The target was the nitrite reductase small subunit NirD.

Target sequence: MTVARVGDVAPGTGKAVVVGDREIALFNVDGTFYALDNTCPHQGGPLAEGWIEGTQVTCPWHAWTFKLTDGKMTLGDYASVEPFDVRVEDDQVQVSRNPRPA

Starting binder sequence: GYTYKIKVKATVKGKVFRQTAYLKDIKSVEDIDYSKITVTVDGETYKLSKDNLVIPPKESPLLGGEPIAIAIFKIKDENGNEIKVKAKIERLPQ

The two are predicted to dock like this:
């Protein structure tokens, strides 16, 4: 499902988009796109608004940090965020409707 | 007090602008004087302010590390357009 053009998400930034009934955080890291569920599992903070560094995002509410590649926490194992497959075709960023299997 | 390393980012029209500040002798994240932190966007320099906070910082200890917090500000450029500025605030060990 096309959710953005490449230029809609600047490198080093995130954007919340809707895919079906889900709110997805879409991240551009040096031209590579990643997608996670937008809702931080701690208390619901918006991951798209988080601090991106390398392939990690830190939630702005309580600073829980997740890997963009698989949605797992970088420290601890209290929770994870569902990752989604992303592809870029013809300047379109496309996100899968279903999360990537574990 | 502690030294805080504060990284700021602003994204405007697809461009990312960055600044790093070190503030010393600070007792806690609530005591940070944001007017000492600037970001330069397209050649114009802006001071941050507590009045511009949209998401205030709240320190949470890192699992196995020093506390960090994220803050988000909204400032206005000279034309009245909003600029969102994100800050990562790290307390450095003594």
């Amino acid at each position: 499902m096309t959710v953005a053009r490449v230029g809609d998400v600047a490198p080093g930034t995130g954007k919340a988009v809707v895919v079906g009934d889900r709110e997805i955080a879409l991240f551009n890291v040096d031209g590579t796109f990643y997608a996670l569920d937008n809702t931080c599992p701690h208390q619901g903070g918006p991951l798209a608004e988080g601090w991106i560094e390398g392939t990690q995002v830190t939630c702005p509410w309580h600073a829980w940090t997740f890997k963009l590649t698989d949605g797992k926490m970088t420290l601890g194992d209290y929770a994870s965020v569902e990752p989604f497959d992303v592809r870029v075709e013809d300047d379109q960023v496309q996100v899968s409707r279903n999360p990537r299997p574990a | 007090g502690y030294t805080y390393k504060i990284k700021v980012k602003a994204t405007v029209k697809g461009k990312v602008f960055r600044q790093t500040a070190y503030l010393k002798d600070i007792k806690s994240v609530e005591d940070i004087d944001y007017s000492k932190i600037t970001v330069t966007v397209d050649g114009e320099t802006y001071k941050l302010s507590k009045d511009n906070l949209v998401i205030p910082p709240k320190e949470s200890p890192l699992l196995g590390g020093e506390p960090i917090a994220i803050a988000i500000f909204k400032i206005k450029d000279e034309n009245g357009n909003e600029i969102k500025v994100k800050a990562k605030i790290e307390r450095l060990p003594q």

All structures and binding effects described here were computed, and none were measured.

Round 1 tried Ile55Asn in a binder loop, where the isoleucine rested against the target's Pro60. The edit was predicted to make the binder bind better. Asn55 formed a hydrogen bond to the backbone of that proline, so a polar partner probably suited the spot more than hydrophobic contact alone. The edit was carried forward.

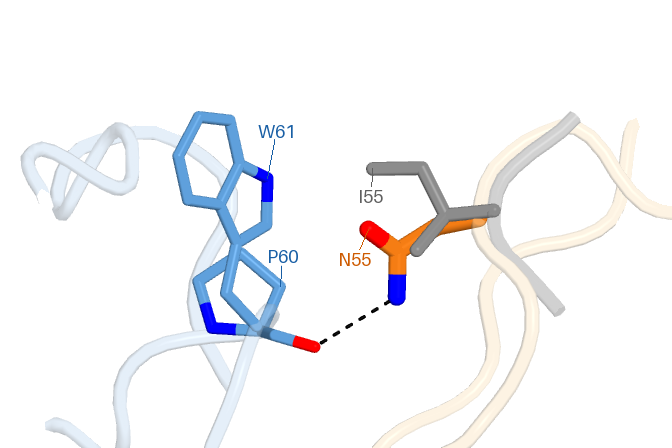
Ile55Asn beside the target's Pro60 and Trp61, with the old side chain in gray, the new one in orange and target residues in blue. Throughout, dashed lines are the polar contacts of just the one model drawn; some don't hold up in repeat predictions, and the text doesn't count them.

Round 2 tried Lys58Ala, shortening a loop residue that lay against the target's His62. In prediction, the variant performed on par with the best design so far. Ala58 only grazed the target's Trp61 and His62, and the binder's Ser60 lost its hydrogen bond to the His62 backbone. These contacts apparently contributed little. Lys58 stayed.

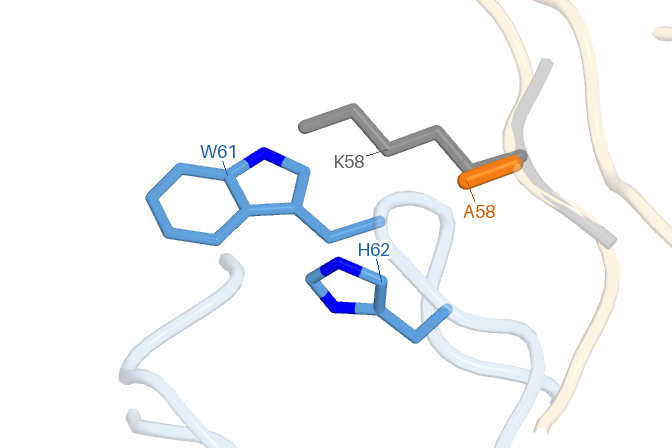
Lys58Ala with the target's Trp61 and His62.

Round 3 tried Ile72His in strand 5, where the isoleucine leaned on the target's Glu49. The computed verdict was a large loss. No reliable bound arrangement emerged, so new contacts could not be read. A flat, polar ring may have fitted poorly where a branched hydrocarbon had sat. Ile72 was retained.

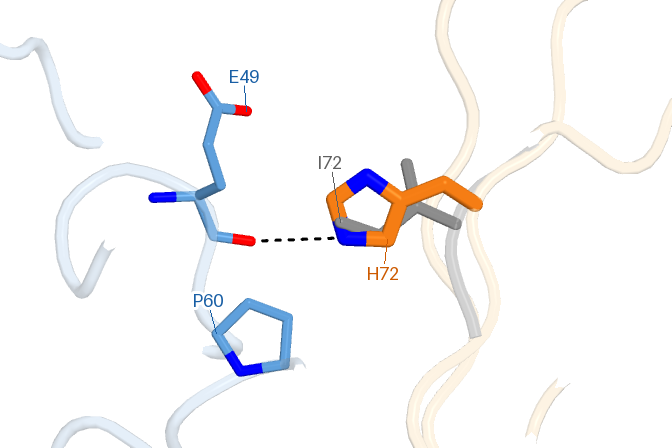
Ile72His with the target's Glu49 and Pro60.

Round 4 tried Ala69Ile, also in strand 5, at a residue that just brushed the target's Ala63. The edit undermined the modelled interaction and was dropped. Ile69 made no consistent contact with the target. Its extra bulk may have disturbed the binder's own strand, though the contacts did not reveal a cause.

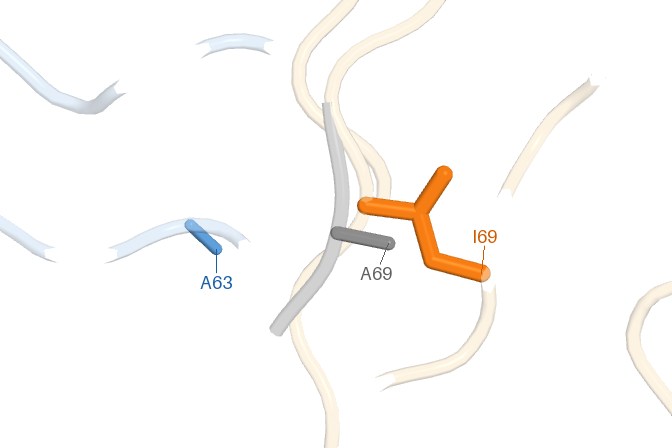
Ala69Ile near the target's Ala63.

Round 5 tried Lys9Phe in strand 1. The lysine lay on the target's Trp51 and hydrogen-bonded to the backbone of its Ile52. With this edit, the complex was predicted to weaken. Phe9 touched the target's Gly12, Thr13 and Trp51, but the hydrogen bond was gone. Broader contact apparently could not make up for a side chain with no polar group, and the edit was discarded.

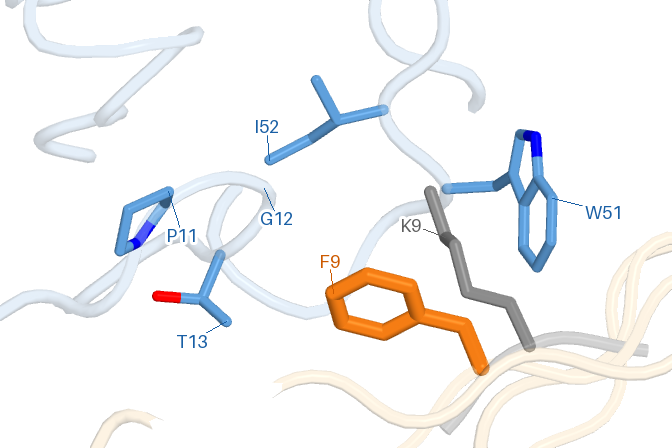
Lys9Phe among the target's Pro11, Gly12, Thr13, Trp51 and Ile52.

Round 6 tried Lys9Arg, replacing the same lysine at the target's Trp51 and Ile52. The variant's predicted engagement with the target remained steady. Arg9 reproduced both interactions, plausibly because it is also long and able to donate hydrogen bonds. The bond from the binder's Ser60 to the target's His62 disappeared without evident cost. The edit was not adopted.

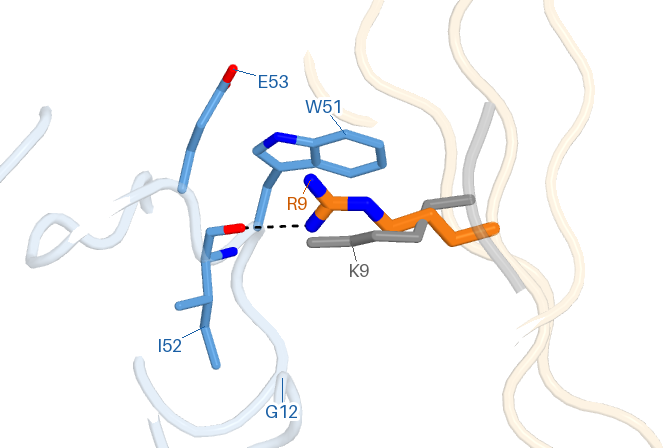
Lys9Arg with the target's Gly12, Trp51, Ile52 and Glu53.

Round 7 tried Ile70Leu in strand 5, where the isoleucine nestled against the target's Trp51, Thr58 and Pro60. The edit was expected to make the binder bind worse. Leu70 reached the same residues, so the contacts alone did not explain the drop. Isoleucine branches closer to the backbone, which may have suited both the strand and the shape of this patch. Ile70 stayed.

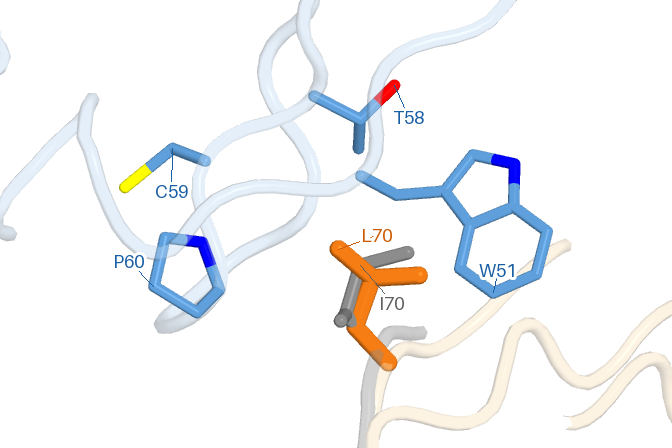
Ile70Leu against the target's Trp51, Thr58, Cys59 and Pro60.

Round 8 tried Ile70Gln, again replacing the isoleucine that met the target's Trp51, Thr58 and Pro60. The variant was predicted to perform far worse than the best design so far, and it could not be placed on the target with confidence. An amide was probably a poor match for this largely nonpolar patch. Together with the leucine result, this suggested that both shape and hydrophobicity mattered. The edit was rejected.

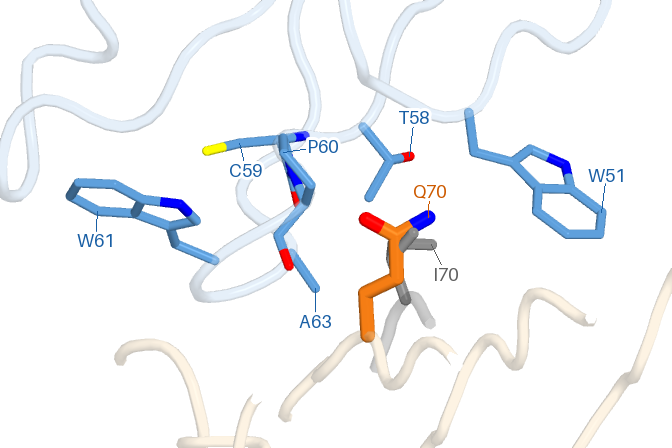
Ile70Gln with the target's Trp51, Thr58, Cys59, Pro60, Trp61 and Ala63.

Round 9 tried Lys9Gln, returning to the lysine that contacted the target's Trp51 and the Ile52 backbone. The computed verdict was a gain. Gln9 still lay on Trp51 but hydrogen-bonded to the backbone of the target's Gly12 instead. Elsewhere, the binder's Lys58 and Ser60 lost their interactions with the target's His62. Of the side chains tried at position 9, the polar ones all kept a backbone bond, and the shorter, neutral amide may have found a better-placed partner. The edit joined Ile55Asn in the best design so far.

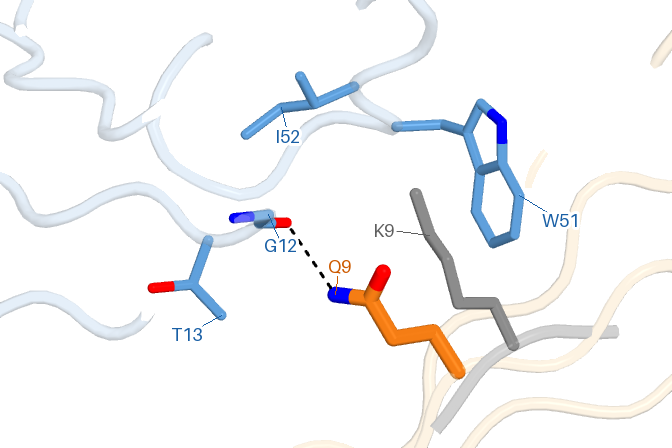
Lys9Gln with the target's Gly12, Thr13, Trp51 and Ile52.

Round 10 tried Ser60Gln in the binder's loop, where the serine now only skimmed the target's His62 and Ala63. The predicted interaction was undermined. Gln60 pressed against both residues, so closer contact was not in itself a benefit. The larger polar group may have shed water without gaining a hydrogen bond in return. Ser60 was kept.

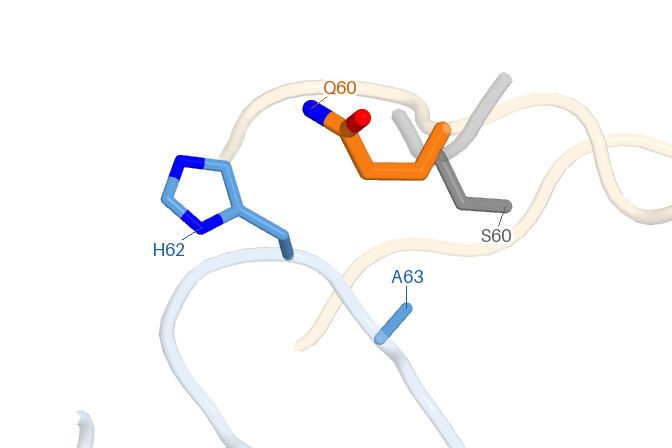
Ser60Gln beside the target's His62 and Ala63.

Round 11 tried Lys7Gly in strand 1. The lysine lay along the target's Trp51 and formed a salt bridge with its Glu53. Owing to the edit, the modelled complex weakened. Gly7 hardly reached Trp51 and had no charge to offer Glu53. Those losses were the likely cause, although glycine can also loosen a strand. Lys7 remained.

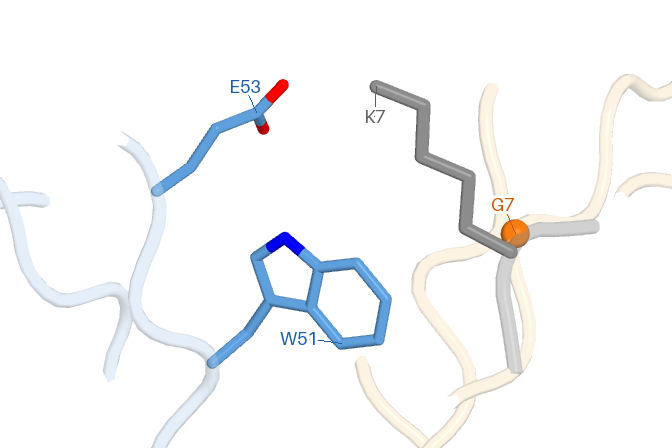
Lys7Gly with the target's Trp51 and Glu53.

Round 12 tried Ile70Leu again, now with Gln9 in place. The isoleucine still sat against the target's Trp51, Thr58 and Pro60. The variant's predicted engagement faded sharply, more than in round 7. Leu70 once more touched the same residues, leaving the size of the drop unexplained. The repeat supported a preference for isoleucine's particular shape, and Ile70 stayed.

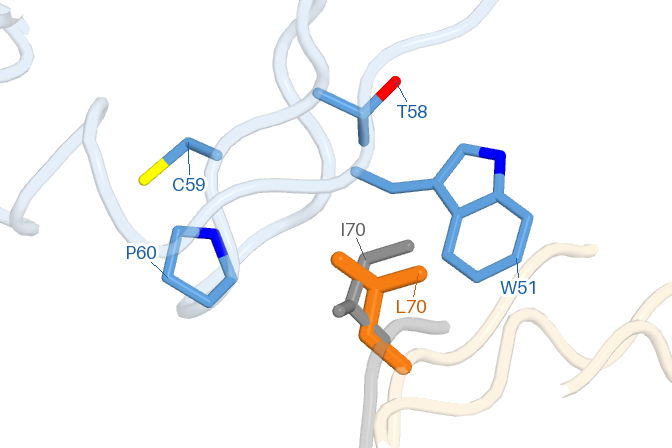
Ile70Leu with the target's Trp51, Thr58, Cys59 and Pro60.

Round 13 tried Lys88His in strand 6, where the lysine rested on the target's Trp51 and paired with its Glu53. The edit was predicted to make the binder bind worse. His88 kept the tryptophan contact but lost the salt bridge, probably because histidine is shorter and mostly uncharged at neutral pH. As in round 11, the result pointed to a need for positive charge near Glu53. The edit was set aside.

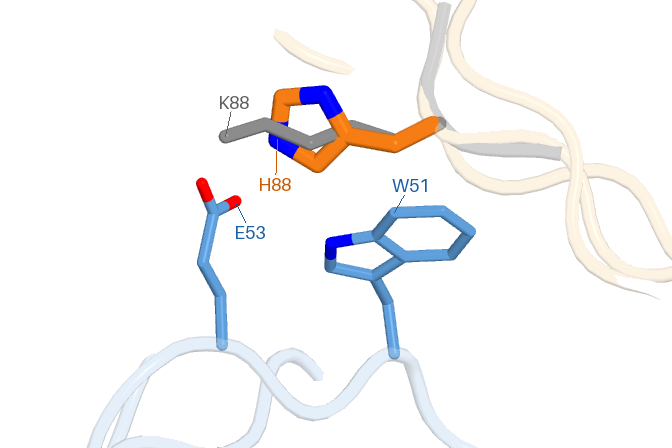
Lys88His with the target's Trp51 and Glu53.

Round 14 tried Ala87Leu in strand 6, at a residue in only faint contact with the target's Trp51. In prediction, the variant outperformed the best design so far. Leu87 was just as marginal to Trp51, while the binder's Asn55 settled against the target's Pro60. The benefit was probably indirect, perhaps from firmer packing within the binder, but the contacts did not establish that. The edit was carried forward with Ile55Asn and Lys9Gln.

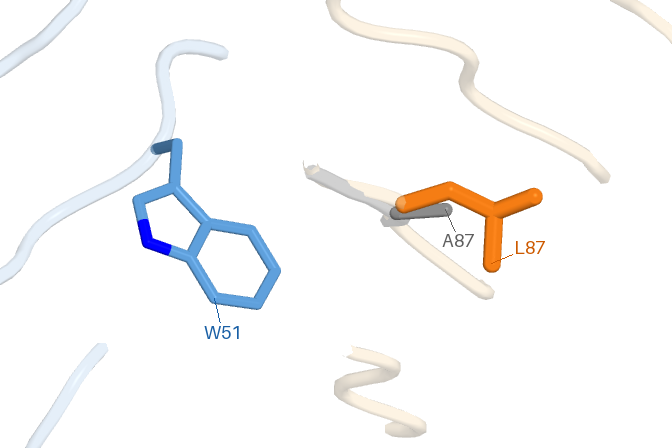
Ala87Leu near the target's Trp51.

Round 15 revisited Lys58Ala, with the lysine by now back against the target's His62. The computed verdict was neutral. Ala58 again made only glancing contact with the target's Trp61 and His62, and the binder's Leu63 picked up contact with the target's Tyr78. As in round 2, the long side chain seemed dispensable, but removing it brought no advantage, so Lys58 stayed.

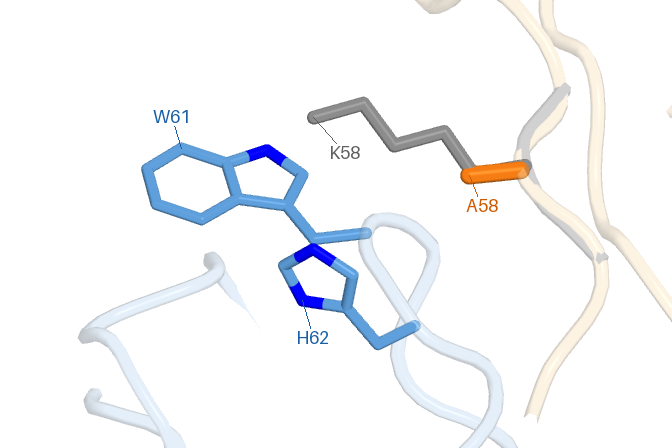
Lys58Ala beside the target's Trp61 and His62.

Round 16 tried Lys86Gln in strand 6. The lysine hydrogen-bonded to the backbone of the target's Glu49 and Gly50 and lay against its Glu49 and Trp51. The edit left the predicted interaction undisturbed. Gln86 preserved the backbone bonds and the Trp51 contact but no longer leaned on Glu49, while the binder's Thr11 came to touch the target's Thr13. Hydrogen bonding thus seemed to matter more here than charge. Lys86 was retained.

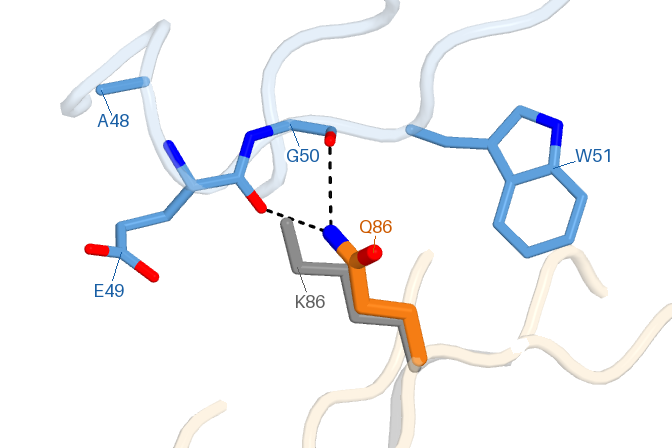
Lys86Gln with the target's Ala48, Glu49, Gly50 and Trp51.

Round 17 tried Val16Leu in strand 2, where the valine lightly brushed the target's Ala10, Pro11 and Thr13. With this edit, the complex was computed to weaken. Leu16 grazed only Pro11. The binder's Gln9 switched its hydrogen bond from the target's Gly12 to Ile52, and the binder's Lys86 stopped resting against the target's Glu49. A gained contact between the binder's Thr11 and the target's Thr13 did not compensate. The longer side chain may have nudged the binder out of its preferred position, and the edit was dropped.

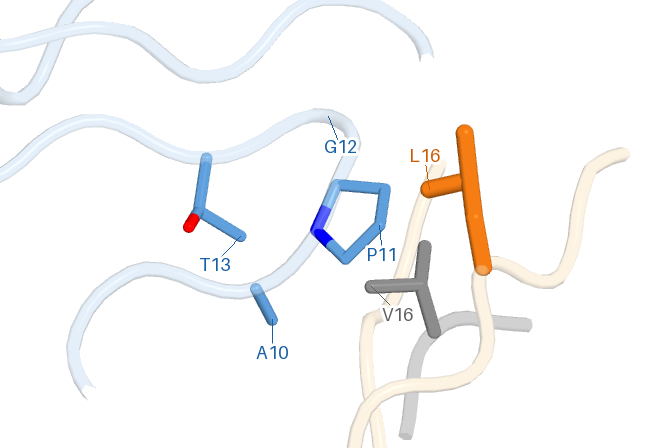
Val16Leu with the target's Ala10, Pro11, Gly12 and Thr13.

The best design overall combined Lys9Gln, Ile55Asn and Ala87Leu. It was predicted to bind far better than the starting design, and its interface was modelled with confidence.

Final binder sequence: GYTYKIKVQATVKGKVFRQTAYLKDIKSVEDIDYSKITVTVDGETYKLSKDNLVNPPKESPLLGGEPIAIAIFKIKDENGNEIKVKLKIERLPQ

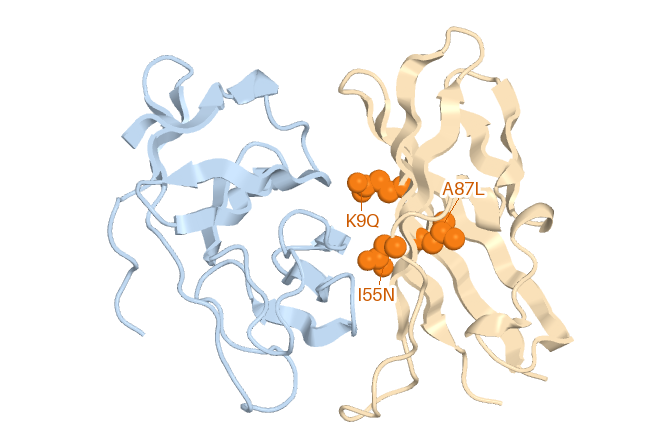
The final complex, with the target in pale blue, the binder in pale orange and the side chains that differ from the start as orange spheres.

The predictions favored a binder built around the target's Trp51, which was contacted by binder positions 7, 9, 70, 86 and 88. They called for isoleucine at 70, against the target's Trp51, Thr58 and Pro60, and preferred it to histidine at 72, beside the target's Glu49. Long, positive side chains were favored at 7 and 88 to pair with the target's Glu53. The binder's Lys84 bridged to the target's Glu49 and its Ile68 touched the target's Ala63, though neither was varied.

Exposed target backbone was best served by hydrogen-bond donors: glutamine at binder position 9 for Gly12, asparagine at 55 for Pro60, and lysine or glutamine at 86 for Glu49 and Gly50. Leucine was favored at binder position 87, probably for indirect reasons, while 58 tolerated either lysine or alanine. The predictions argued against leucine or glutamine at 70, phenylalanine at 9, giving up either salt bridge to the target's Glu53, and the bulkier residues tried at binder positions 16, 60 and 69.